Fitting a helical minibinder to a Streptomyces WXG100 protein

A long, oily stretch of helix surface poses a particular chemical problem. A partner has to cover leucines, isoleucines and phenylalanines, reach across flat patches of alanine, and accommodate the polar groups scattered among them. Such was the site on this target, a WXG100 family type VII secretion target from Streptomyces.

The target sequence: MPNISITYQDVDSAATAMRTSNETVIQPAADAAKAAVDDALANHLIMPNTGGVLTQKYTEFHTQLTELITNISSFADQFVAIKDGMIDLDEQMANNLNNPPAQ

The starting binder, two helices in 76 residues: LLKLIKKLQKIQKGIKKMVNKERELIEEIREEIEEEEESDEETKKKAAEKLEKLMKKQGKELASLMKDEKEIKKEL

Structure prediction before any mutation:
Amino acid sequence: MPNISITYQDVDSAATAMRTSNETVIQPAADAAKAAVDDALANHLIMPNTGGVLTQKYTEFHTQLTELITNISSFADQFVAIKDGMIDLDEQMANNLNNPPAQ
Amino acid sequence: LLKLIKKLQKIQKGIKKMVNKERELIEEIREEIEEEEESDEETKKKAAEKLEKLMKKQGKELASLMKDEKEIKKEL
Repeated sequence: MPNISITYQDVDSAATAMRTSNETVIQPAADAAKAAVDDALANHLIMPNTGGVLTQKYTEFHTQLTELITNISSFADQFVAIKDGMIDLDEQMANNLNNPPAQ
Repeated sequence: LLKLIKKLQKIQKGIKKMVNKERELIEEIREEIEEEEESDEETKKKAAEKLEKLMKKQGKELASLMKDEKEIKKEL
């Protein structure tokens, strides 16, 4: 097996693992943490003015965290697309060497 | 390309650690509040300050992770 072929498999495996972790572990954990903060501020730590400010600030944090998590998945997809483009280019170059284009 | 993916995996691991630590700290705060639900205003104020400190610390960690993510975006 050539090192290039193993590297392409590593790209695909890593991208899949990252999307799976984001979707099944990281994003659900972030959502659970937000729910816990919301519950604490609404039901257990009732502070009329401070509670609202803390809830808003944590919501902003959660939104930014969700964007970061989503961007990681997007980059994983882009790396797979780059890998696929490299495979296509390599095939075209091999084909041209075996069947040179008419000048 | 593999170097960039390894960088991205490292950022993801950082995110996972940050989220897990946040959950643990929030659960600690909730347990303290629930045990002292009948407690005075001072205990509730301390819990709110603890939550605020957690949010500031995690915000700094998030900003660092977002900076690393922007560096990967530039390399694409």

Each candidate was made by substitution in the current lead, initially this starting binder, and compared with it. The structures and the shifts in binding all came from computation, not from measurement.

1. The first candidate was E37Q/Q58K. Binder E37, in a loop, had no steady contact, while binder Q58 lay against target F61. The prediction came out level, and the starting design stayed. Q37 only grazed target H44, and K58 still met F61, probably because lysine, like glutamine, can lay its methylene groups against a ring.

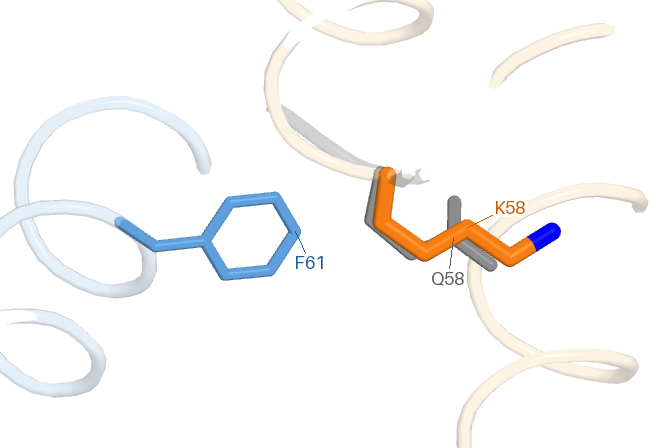
Q58K beside target F61, with the old side chain in gray, the new one in orange and target residues in blue. In every panel, a dashed line is a polar contact in that particular model; the discussion ignores those that don't recur across predictions.

2. L51Y/E52Y changed neighbors on the second helix, where L51 touched target V37 and L41, and E52 touched target L54. This candidate ranked about the same and was set aside. Y51 met target A40 and L45 instead, while Y52 kept L54. The larger rings seemed to trade one patch of contact for another.

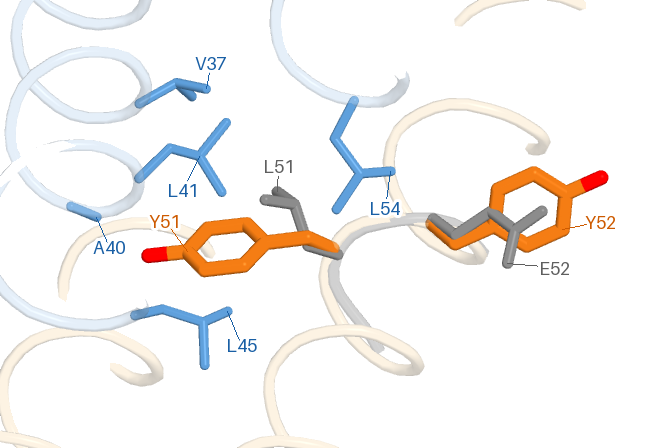
L51Y/E52Y with target V37, A40, L41, L45 and L54.

3. Next came E34D/E37R. Binder E34 rested on target H44, and E37 had no regular partner. The pair was expected neither to help nor to hurt, and was dropped. The shorter D34 scarcely reached H44, and R37 found nothing lasting, which suggested that charge at position 37 mattered little.

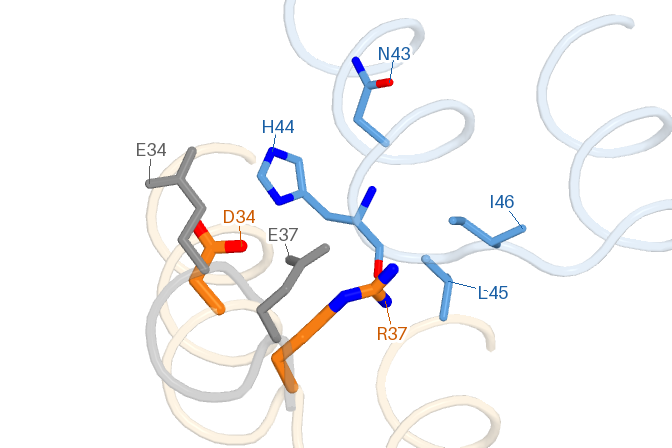
E34D/E37R near target N43, H44, L45 and I46.

4. Q9M replaced a first-helix glutamine that lay against target M18. It ranked higher and became the current lead. M9 touched the same methionine, and binder Q12 added a contact with target I72. A flexible, nonpolar side chain plausibly suited that neighbor better than an amide, which gives up favorable interactions with water when covered.

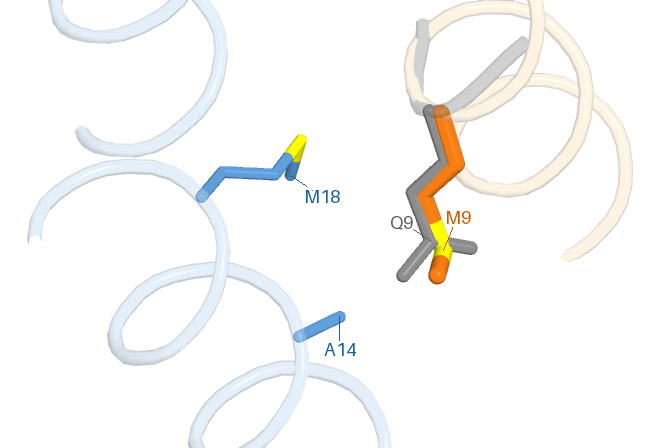
Q9M with target A14 and M18.

5. In L8N/V19A, the binder's leucine had sat among target M18, I72, F75 and F79, and its valine against target A29, A30 and L65. The pair came out ahead in the prediction, and both substitutions were carried forward. N8 kept the leucine's neighbors and added a hydrogen bond to the backbone of target I72, while A19 only brushed the surface. That bond may have paid for putting an amide in oily surroundings, though the two changes were not tested separately.

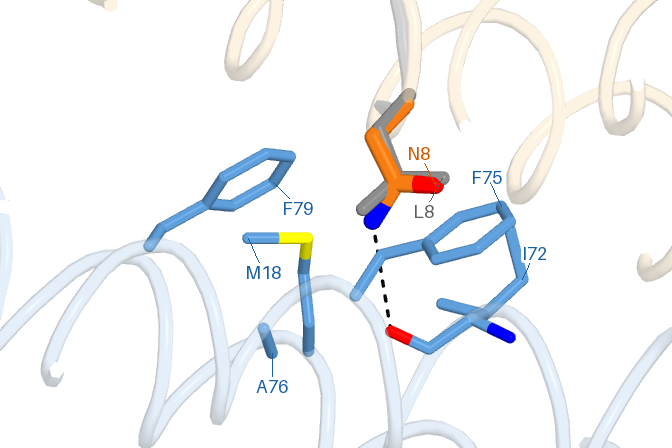
L8N among target M18, I72, F75, A76 and F79.

6. A19V/R23K restored the valine and exchanged one basic residue for another. Binder A19 had been skimming target I26, A29 and A30, and R23 lay on target A32. The ranking held steady, so the current lead remained. V19 regained target A29, A30 and L65, and K23 settled on A29. Since the valine returned without apparent cost, N8 looked the likelier source of the previous gain, although R23K clouded the comparison.

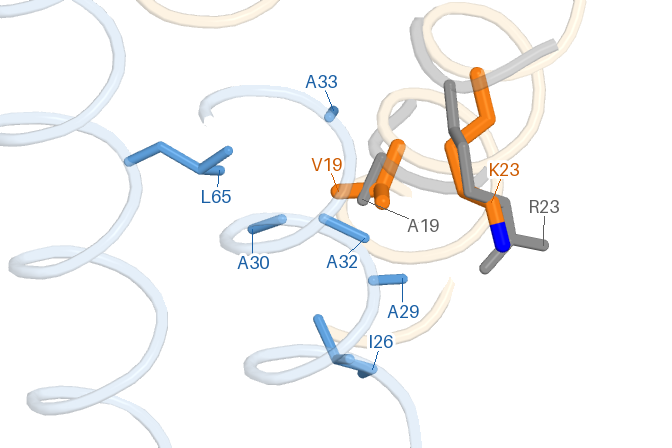
A19V/R23K with target I26, A29, A30, A32, A33 and L65.

7. L62E/E69R altered the second helix. Binder L62 nestled among target F61, Q64, L65 and L68, while E69 touched target L68, N71 and F75 and hydrogen-bonded to N71. The candidate ranked lower and was discarded. E62 retained only F61, and R69 kept its neighbors but lost the hydrogen bond. A carboxylate facing leucines could explain the decline, as could the missing bond.

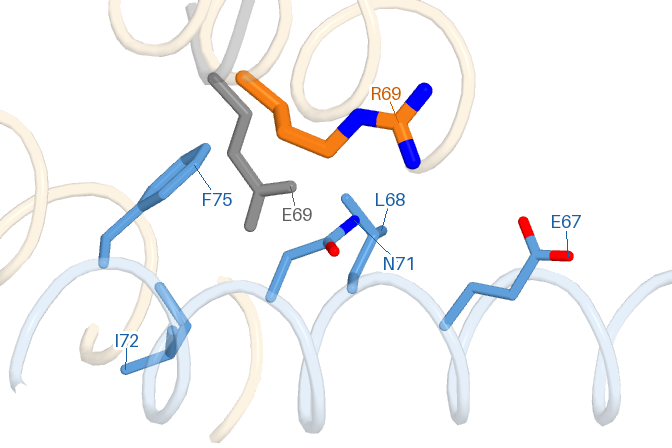
E69R with target E67, L68, N71, I72 and F75.

8. The next candidate was I5V/Q58Y. Binder I5 touched target V11 and F79, and binder Q58 touched target F61. Together the substitutions were expected to help, and they entered the current lead. V5 kept F79 but let go of V11, and the new tyrosine lay against F61. An aromatic ring may have offered that phenylalanine a broader face than glutamine or lysine had, but the valine's share remained unknown.

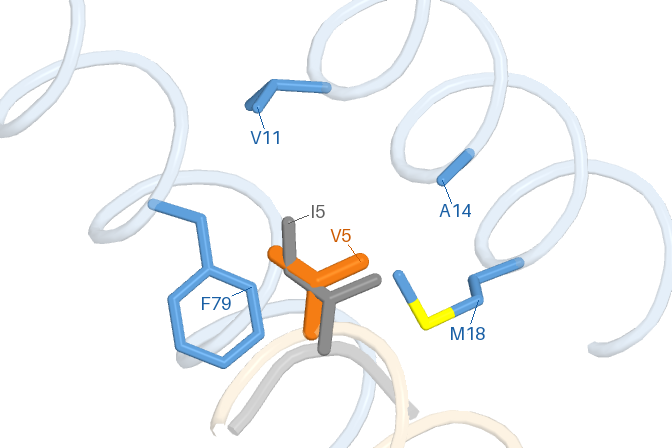
I5V with target V11, A14, M18 and F79.

9. Q12N/E35G shortened two side chains on the first helix. Binder Q12 touched target M18, I26 and I72, with hydrogen bonds to N22 and the backbone of M18; E35 had no consistent contact. The prediction showed no clear difference, and neither change was kept. N12 held the bond to N22 but lost the backbone bond and target I26, while G35 stayed out of contact. New contacts nearby, including binder I15 with target I26, may have compensated.

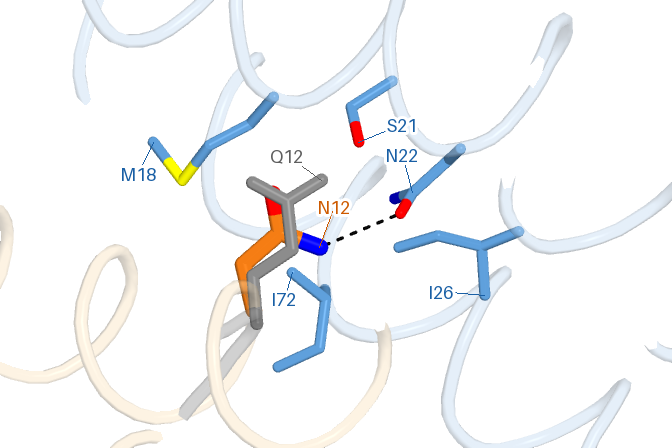
Q12N with target M18, S21, N22, I26 and I72.

10. In K16R/I26A, the binder's K16 had rested on target I26, and the binder's own I26 on target A33, A36, V37 and Y58. This pair fell behind in the prediction and was not adopted. R16 preserved the lysine's contact, whereas A26 hardly reached A33, A36 and V37 and no longer met Y58. The likelier cause was the alanine, whose methyl group left much of that nonpolar patch uncovered.

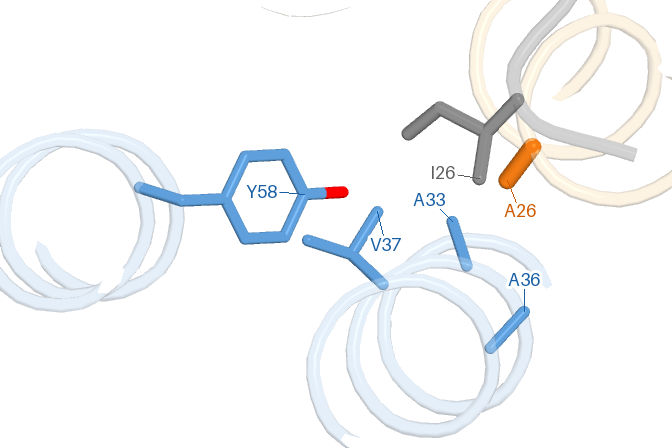
I26A opposite target A33, A36, V37 and Y58.

11. L4I/E27M changed a binder leucine that touched target F79 and a glutamate with no stable partner. It ranked alongside the current lead, which was retained. I4 still met F79, and M27 reached target A32 and A36, but binder I26 lost A36. The methionine may have partly taken over surface that was already covered.

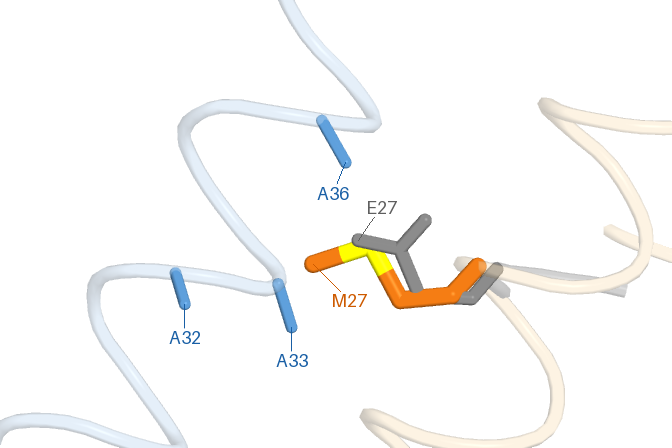
E27M with target A32, A33 and A36.

12. R23K/A47Y involved both helices. Binder R23 now lay on target A29 and A33, and binder A47 on L45 in a target loop. The candidate ranked higher and took over as the current lead. K23 touched target A29 and A32, Y47 lay against L45, and binder K44 gained a hydrogen bond to the backbone of target I46. R23K had earlier been part of a neutral pair, so the tyrosine's fuller coverage of the loop was an attractive, if unproven, explanation.

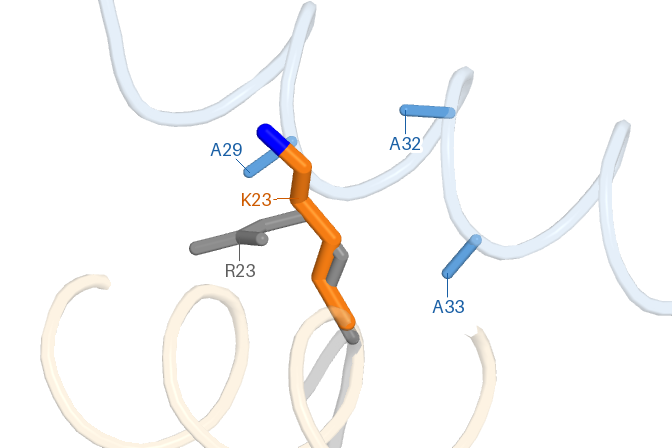
R23K with target A29, A32 and A33.

13. Then came K16I/E22T. Binder K16 touched target V25 and I26, while binder E22 lay against target Y58 and F61 and hydrogen-bonded to that tyrosine. The pair came out far behind in the prediction and was rejected. I16 kept only target I26; T22 touched target A33 and Y58 but lost both F61 and the bond. Threonine was probably too short to take over the glutamate's role, though the isoleucine could also have contributed.

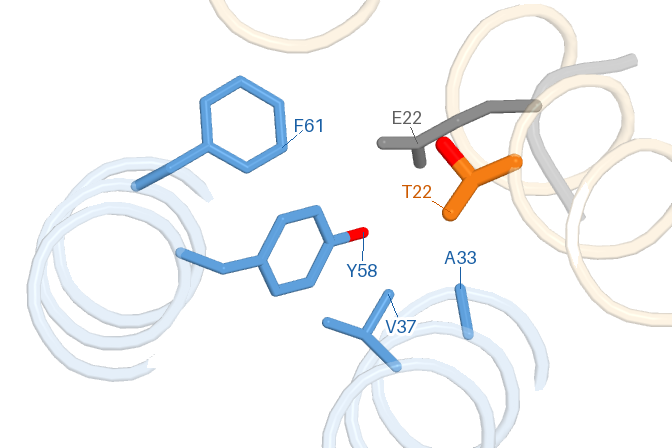
E22T with target A33, V37, Y58 and F61.

14. I15N changed a first-helix isoleucine seated against target L68 and I72. This single substitution was expected to hurt severely, and the isoleucine stayed. N15 touched target I26 and L68 but lost I72, and binder M18 lost target L65. Unlike N8, this asparagine found no hydrogen bond to the target, so it probably bore the cost of burying an amide with nothing in return.

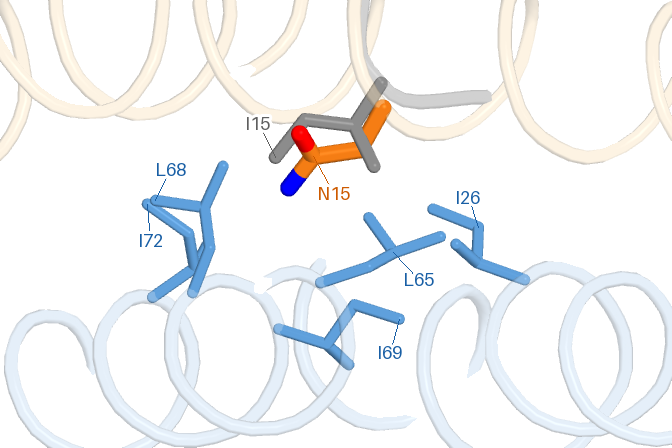
I15N among target I26, L65, L68, I69 and I72.

15. In I26V/M55I, binder I26 had touched target A36, V37 and Y58, and binder M55 had touched target L54, K57 and Y58. The prediction was essentially unchanged, and so was the current lead. V26 covered target A33, A36 and V37, while I55 kept K57 and Y58. Valine also lost the target's tyrosine, but it apparently filled enough of the patch that alanine had left open.

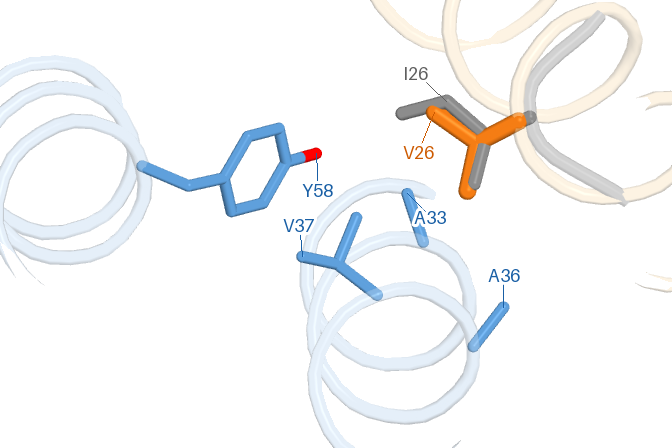
I26V with target A33, A36, V37 and Y58.

16. K16R was tried alone, at the binder lysine lying across target V25 and I26. It ranked about even, and the lysine was kept. Arginine made the same contacts, presumably through its similarly long stem. This strengthened the case that I26A had caused the decline in candidate 10, although the lead had changed in between.

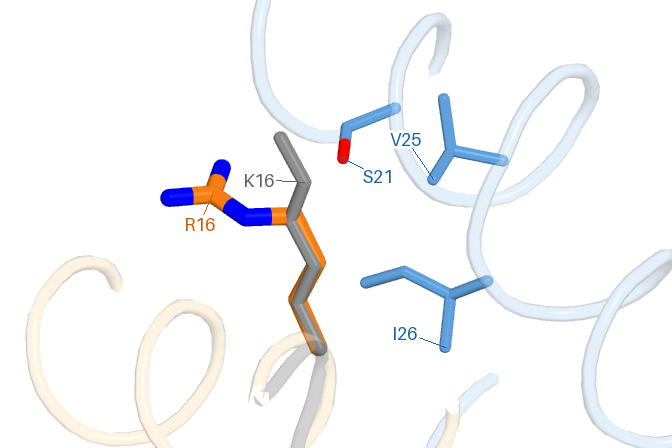
K16R with target S21, V25 and I26.

The best design overall was candidate 12, carrying I5V/L8N/Q9M/V19A/R23K/A47Y/Q58Y. It ranked far higher than the starting binder, and its interface was predicted with confidence.

Its sequence: LLKLVKKNMKIQKGIKKMANKEKELIEEIREEIEEEEESDEETKKKYAEKLEKLMKKYGKELASLMKDEKEIKKEL

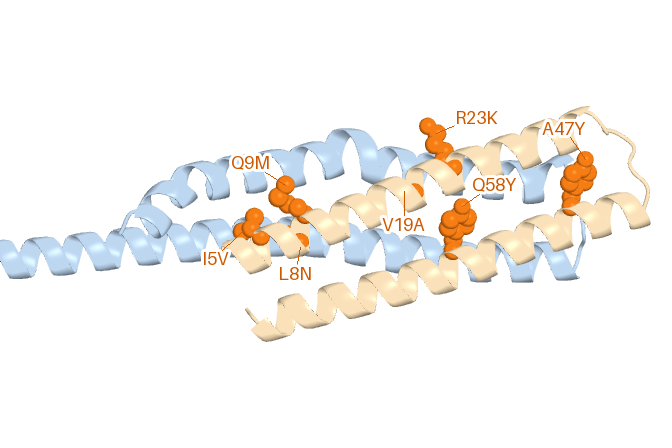
The final complex, with the target in pale blue, the binder in pale orange and side chains that differ from the start as orange spheres.

So what did this target want? The predictions favored nonpolar side chains along its oily stripe. The clearest evidence was for isoleucine at binder position 15, against target L68 and I72, and methionine at position 9, against target M18. Paired substitutions also supported isoleucine or valine at binder position 26 and leucine at 62. Tyrosines at binder positions 47 and 58, facing target L45 and F61, each arrived in a favored pair.

Polar residues within the stripe were favored where they had partners: binder N8 with the backbone of target I72, E22 with target Y58, and E69 with target N71, although none was tested alone. Binder position 12 accepted either amide for its bond to target N22, position 16 accepted either long basic residue, and loop position 37 seemed indifferent.

The predictions argued against burying an unpartnered amide at binder position 15 and, less directly, against a charge at 62, an alanine at 26, or replacements that broke the hydrogen bonds at 22 and 69. They favored keeping the oily surface covered and giving each buried polar group a partner within reach.